# Side-chain swaps in a nanobody against KhpA

Our target is the RNA-binding protein KhpA: MTDYVDLTHFIAERIVSNKEAIEVQSQPRGRSTIVRLHVADEDMGKIIGKNGRNVEAIRAVVRAAGLRHHERVQVELKDRA

Our starting binder is this nanobody: QWQLVESGGGLVQAGGSLRLSCTASGFTVSRYLTGWYRQTAGNEREWVAFISKRGSTTYADSVKGRFTISRDNAKNTVYLQMNSLKPEDTAVYYCAALDFSGRGESNFRIYWGQGTPVTVSS

Co-folded model of the target and the binder:
Amino acid sequence: MTDYVDLTHFIAERIVSNKEAIEVQSQPRGRSTIVRLHVADEDMGKIIGKNGRNVEAIRAVVRAAGLRHHERVQVELKDRA
Amino acid sequence: QWQLVESGGGLVQAGGSLRLSCTASGFTVSRYLTGWYRQTAGNEREWVAFISKRGSTTYADSVKGRFTISRDNAKNTVYLQMNSLKPEDTAVYYCAALDFSGRGESNFRIYWGQGTPVTVSS
Repeated sequence: MTDYVDLTHFIAERIVSNKEAIEVQSQPRGRSTIVRLHVADEDMGKIIGKNGRNVEAIRAVVRAAGLRHHERVQVELKDRA
Repeated sequence: QWQLVESGGGLVQAGGSLRLSCTASGFTVSRYLTGWYRQTAGNEREWVAFISKRGSTTYADSVKGRFTISRDNAKNTVYLQMNSLKPEDTAVYYCAALDFSGRGESNFRIYWGQGTPVTVSS
């Protein structure tokens, strides 16, 4: 079983400054698996990147991994509540 | 309607200072991650600074120590104080607000202001 949480965390920790604040969880939503990514507030600019390019790259890589195993996997970037 | 309106841009000599303002209407600015991007001719918009919902600030390396972002919640306004300006800071500066309430592949959106030009002469 591909661990989409670990994959997402691996990519995020190469982008952010505060690696210890990274939190990644997954849960099913309908026919999809949702991977929720949280980072420290000070890292939100870095994780999003220019015009959203970094977060879109994360989504693309994780989605491709899911498609290899016939799963729909979507990464959602969330700020803290 | 959500709107962001920037002001305070202009022409300034190198070493000078400017303060940009971004006033939001239609939403409460402190409920969203907000900040500034800039765009030089022929290039993509690049991130400059943001202020979080809780007031935490962060900066691009190129402006750290020279620029300060702040927020006045009573005026629904975000500021960018730009000191020790360099010709390389010449750009159109855009205010942005980020909404994370969406789901799936479109779970966040960036709302942009119209931009305010800043020219730093040598």

Let's look at the site, numbering each chain sequentially rather than by an antibody scheme. KhpA offers a helical surface with hydrophobic M44 and I48 and acidic D41 and E42, alongside a strand that runs through E76 and L77 into a loop bearing D79 and R80. The nanobody meets it with all three CDR loops and part of its framework.

The structures are computed, and each swap's effect is inferred from a prediction rather than measured. We compare every mutant with the parent sequence, meaning the best design so far.

## F50T

We begin in CDR2, swapping F50, which rests on the target's M44 and G45, for threonine. If tested, this mutant is expected to come out behind the parent sequence. It has no reliable pose, but threonine is probably too small and polar to cover that helical surface.

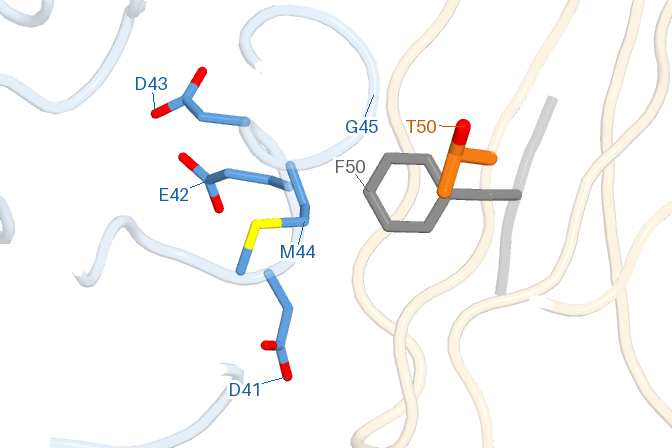
F50T near target D41 to G45, with the old side chain gray, the new one orange and the target's residues blue. The close-ups each come from a single predicted structure, whose polar contacts are dashed; only those that persist from model to model count as bonds in the text.

## G104Q and N107A

In CDR3, G104's backbone hydrogen-bonds to target E76, while N107 touches E76 and bonds to target R59 and the L77 backbone. The double mutant's predicted binding falls far short of the parent's. Its pose is uncertain. Alanine cannot make asparagine's side-chain bonds, and glutamine may strain the loop, but we can't separate the two effects.

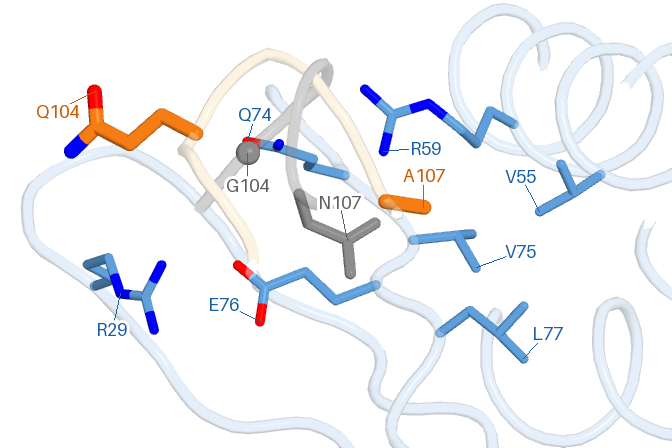
G104Q and N107A near target R59, E76 and L77.

## F108T

Here threonine replaces CDR3's F108, which lies against target I48, V55 and R59. The swap weakens predicted binding. No dependable pose emerges, though a loss of hydrophobic cover is a reasonable guess.

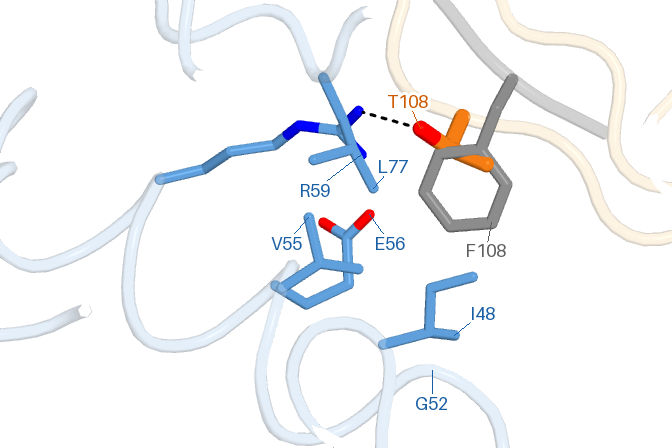
F108T near target I48, V55 and R59.

## K53Y

Now tyrosine replaces K53 in CDR2, which forms a salt bridge with target D79 and a hydrogen bond to the R80 backbone. In a test, we'd expect this mutant to finish ahead of the parent sequence, so we carry it forward.

The tyrosine lies against R80, and the binder's R31 gains a backbone hydrogen bond to that same arginine. A flat ring against arginine may be worth more than a salt bridge that competes with water.

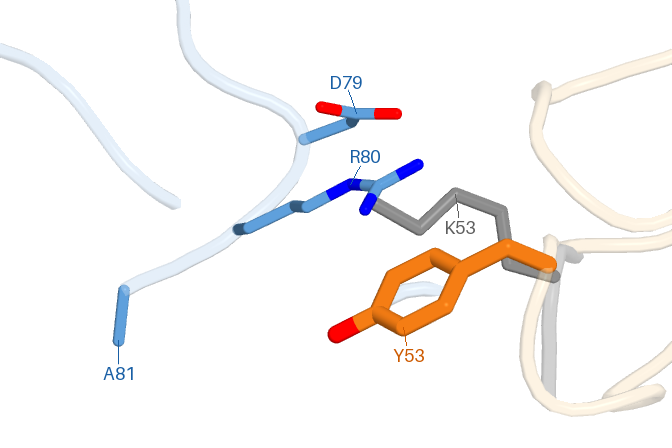
K53Y near target D79, R80 and A81.

## L33G

In CDR1, glycine replaces L33, which touches target M44. This mutant underperforms the parent sequence in modelled binding. Glycine makes no lasting contact, and the binder's R45, W47 and F100 lose hydrogen bonds. Leucine probably both covers the methionine and steadies the surrounding interface.

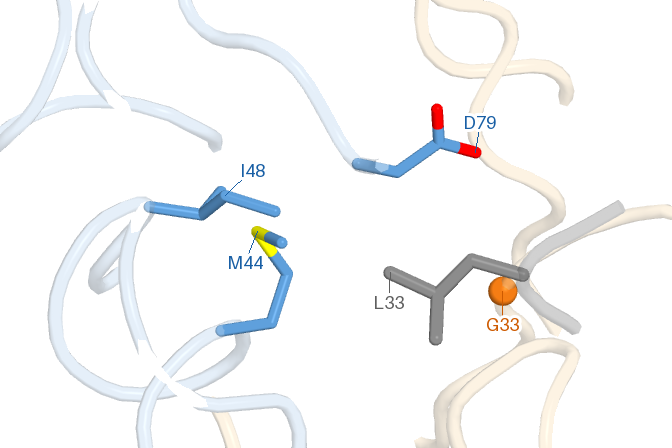
L33G near target M44, I48 and D79.

## S56V

CDR2's S56 now sits against target D41, and we swap it for valine. That improves predicted binding, and the swap stays. Valine touches the same aspartate, while the binder's R45, W47 and T58 lose hydrogen bonds, so the contacts don't explain the gain.

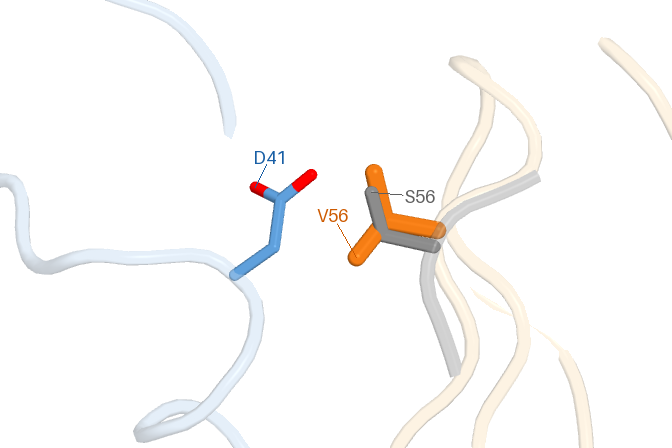
S56V beside target D41.

## Y53N and T58N

Two CDR2 residues become asparagine: Y53, which meets target R80, and T58, which meets target E42. If tested, this mutant is predicted to land far behind the parent sequence. We get no trustworthy pose. Losing the ring may hurt, but either swap could be responsible.

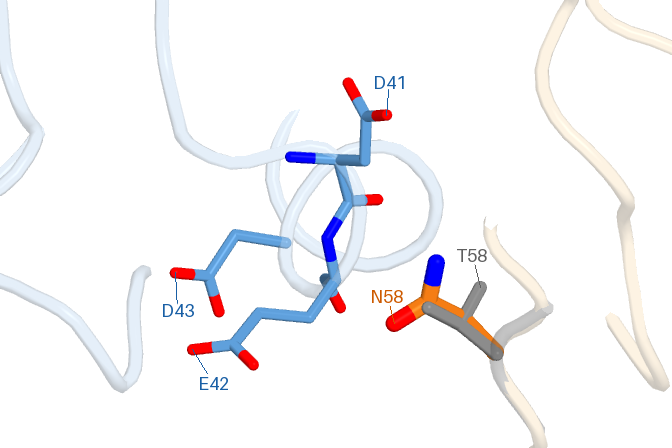
T58N near target D41, E42 and D43, with the mutant laid onto the earlier design's pose.

## T58N and E105N

This time T58, against target E42, changes together with CDR3's E105, currently salt-bridged to target R59. The mutant's computed binding greatly underperforms the parent's. It can't be placed reliably. Removing a charge that complements arginine could be costly, although T58N also remains a suspect.

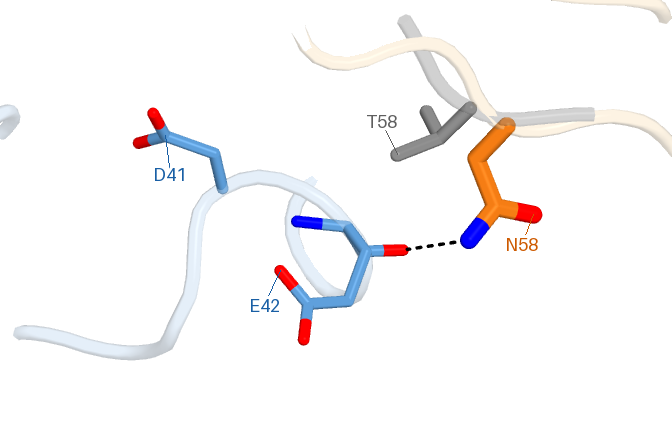
T58N near target D41 and E42.

## N107M

Methionine replaces CDR3's N107, which touches target E76 and hydrogen-bonds to the L77 backbone. The swap is predicted to weaken binding.

Methionine reaches target V55, R59, E76 and L77, but the hydrogen bond is gone, as is one from the binder's G104 to R59. Broader contact apparently doesn't make up for a polar partner to that strand's backbone.

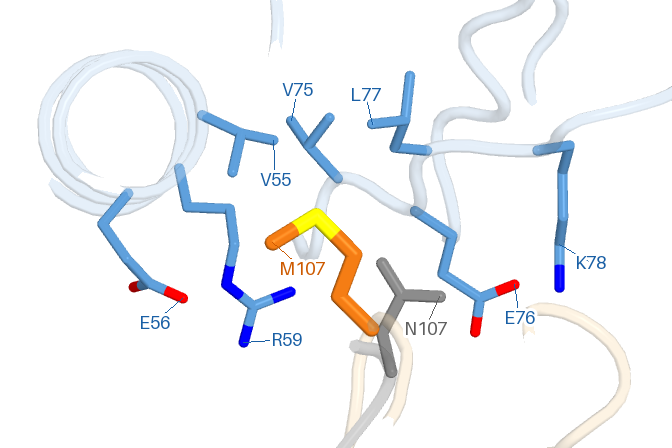
N107M near target V55, R59, E76 and L77.

## T58R and R103Y

Arginine replaces the binder's T58 beside target E42, and tyrosine replaces CDR3's R103, which lies against the similarly charged target R29. In a test, we'd expect this mutant to trail the parent sequence by a long way.

Both swaps look sensible by charge, yet no convincing pose emerges. Arginine may be too bulky at position 58, but this pair can't establish that.

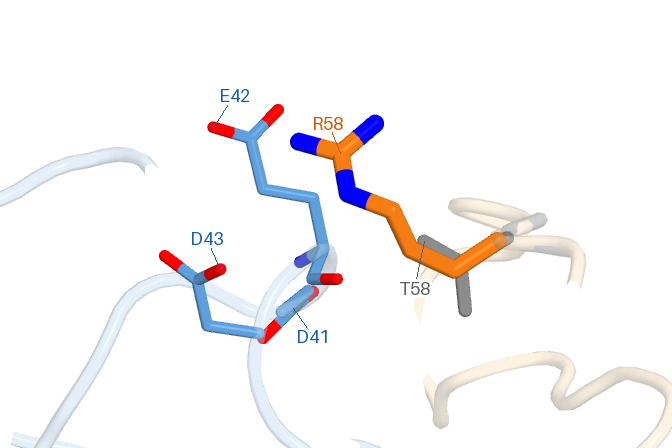
T58R near target D41, E42 and D43, with the mutant superimposed on the earlier design's pose.

## Y53D

Aspartate replaces the binder's Y53, the ring against target R80. This mutant's predicted binding falls far below the parent's, and its pose is unresolved. You might expect aspartate to pair with arginine, but it gives up the ring's broad surface and may be repelled by target D79.

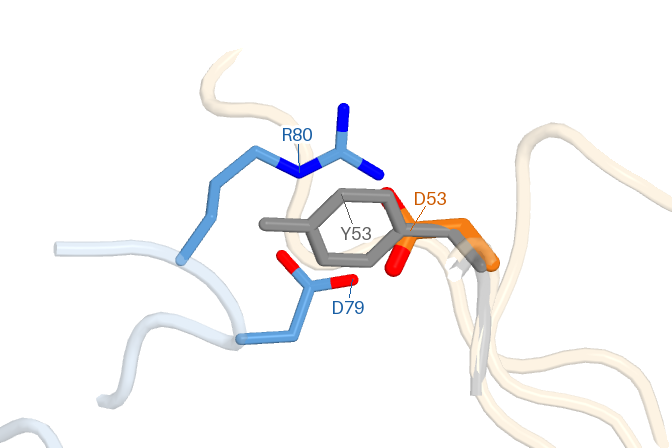
Y53D near target D79 and R80, with the mutant laid onto the earlier design's pose.

## T58S

Now the binder's T58, against target E42, changes alone to serine. This improves modelled binding and gives us a new parent sequence. Serine still touches E42, and framework E44 gains contact with target N51. Dropping a methyl while keeping the hydroxyl may let the surfaces settle closer.

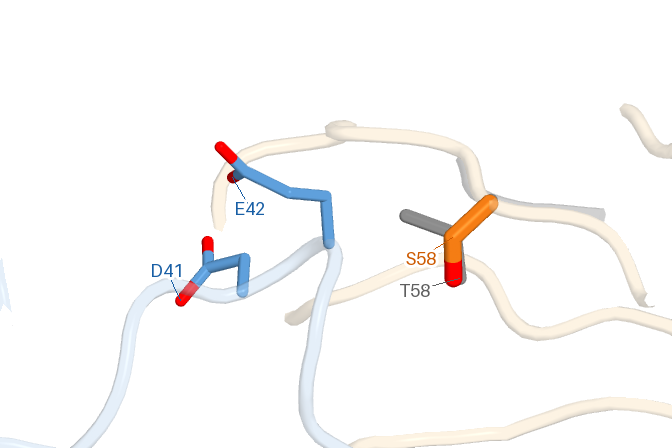
T58S near target D41 and E42.

## R31S

Serine replaces CDR1's R31, whose backbone hydrogen-bonds to target R80. If tested, this mutant is expected to come out about level with the parent sequence, so we keep arginine. Serine makes the same bond, which suggests the side chain matters little here.

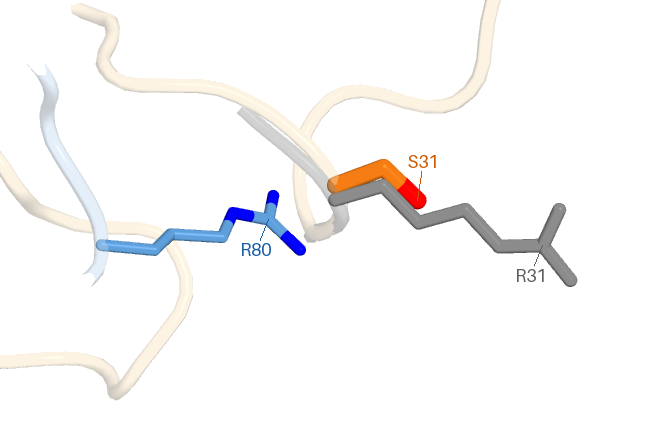
R31S beside target R80.

## Y32H and F108L

Histidine replaces CDR1's Y32, which only grazes target R80, and leucine replaces CDR3's F108, now against target I48 and V55. The mutant outperforms the parent sequence in predicted binding, and we keep both swaps.

H32 has no persistent target contact, while L108 stays on I48. Leucine may preserve hydrophobic cover that threonine couldn't, but we can't credit either swap alone.

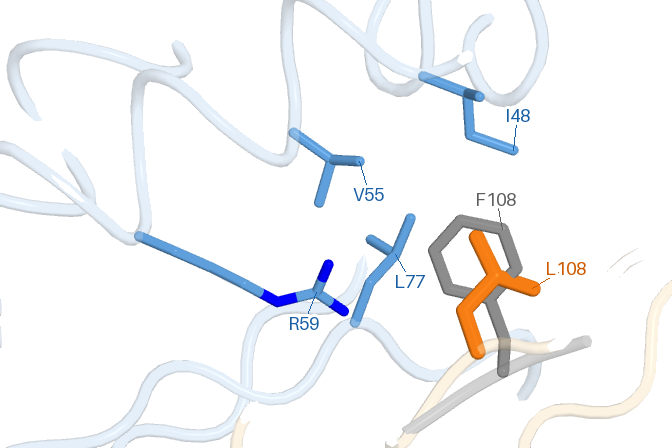
F108L near target I48, V55, R59 and L77.

## Y53K and G102P

The binder's Y53, against target R80, returns to lysine, while proline replaces CDR3's G102, which brushes target E76 and K78. Together they sharply weaken predicted binding.

Lysine regains its bonds to target D79 and R80, but the binder's R31 and G104 lose their backbone bonds. Our earlier comparison suggests that losing tyrosine costs something, and proline may also distort CDR3.

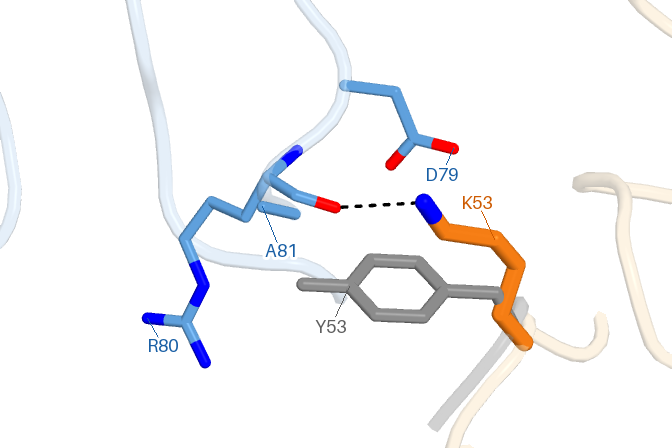
Y53K near target D79, R80 and A81.

## S52R

In CDR2, arginine replaces S52, which touches and hydrogen-bonds to target D41. In a test, we'd expect this mutant to finish far behind the parent sequence.

Arginine forms a salt bridge with D41 and bonds to the backbone of target D79. But the binder's R31, L33 and E44 lose contacts with target R80, M44 and N51, respectively. The long side chain probably pushes the wider interface out of place.

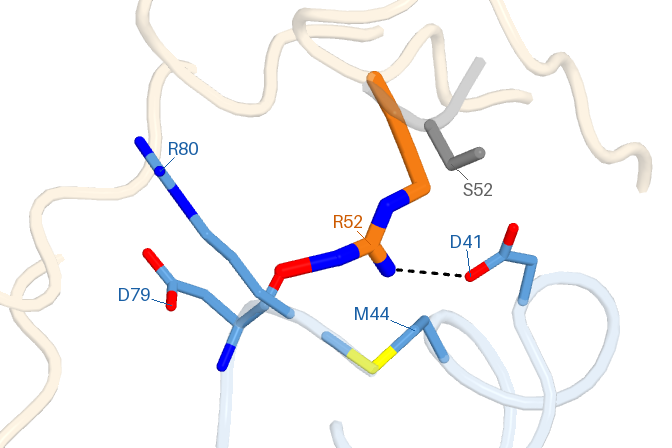
S52R near target D41, M44, D79 and R80.

## R103L and G104Y

In CDR3, leucine replaces R103, beside target R29, and tyrosine replaces G104, whose backbone bonds to target E76. The mutant's computed binding underperforms the parent's.

Neither new residue holds a target contact, and the binder's E105 loses its salt bridge to target R63. The loop may shift enough to outweigh any relief from charge repulsion, though either swap could cause that.

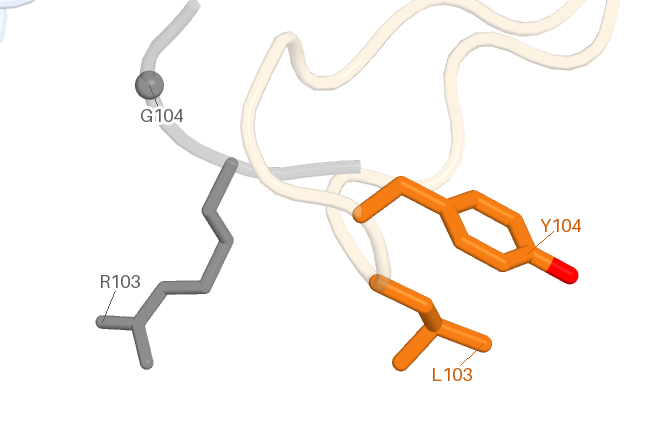
R103L and G104Y, with the old binder laid onto the new pose and no target residue near enough to draw.

## What KhpA wants from a binder

Our best design carries Y32H, K53Y, S56V, T58S and F108L. Its interface is confidently modelled, and it is predicted to bind far better than the start.

Here is its sequence: QWQLVESGGGLVQAGGSLRLSCTASGFTVSRHLTGWYRQTAGNEREWVAFISYRGVTSYADSVKGRFTISRDNAKNTVYLQMNSLKPEDTAVYYCAALDFSGRGESNLRIYWGQGTPVTVSS

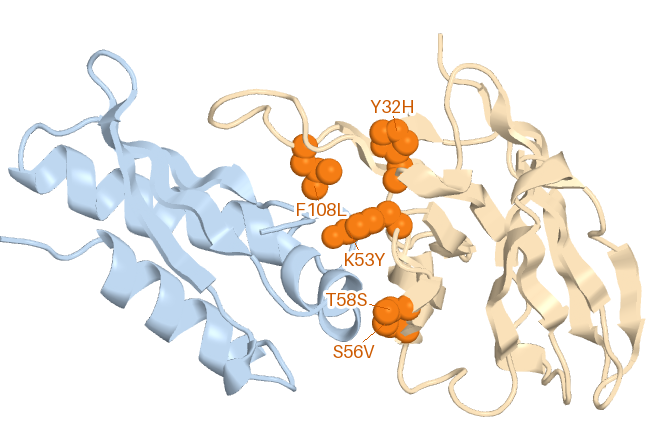
The whole final complex, with the target pale blue, the binder pale orange and side chains that differ from the start as orange spheres.

So what do the predictions favor? Over the target's M44, G45 and I48, they favor substantial hydrophobic side chains, here the binder's L33, F50 and L108. Against target R80, they prefer tyrosine at binder position 53 to either charge. Beside target D41 and E42, they favor the binder's compact S52, V56 and S58.

Along the target's strand, the favored design keeps hydrogen bonds from binder G104 and N107, with binder E105 facing target R63. Of those binder positions, only 107 is changed alone, so the case for the others is less certain.

The predictions argue against stripping away hydrophobic cover, putting an acid at binder position 53, or trading N107's hydrogen bonding for bulk. They also caution against forcing arginine into binder position 52, where a new salt bridge appears to come at the expense of the surrounding fit.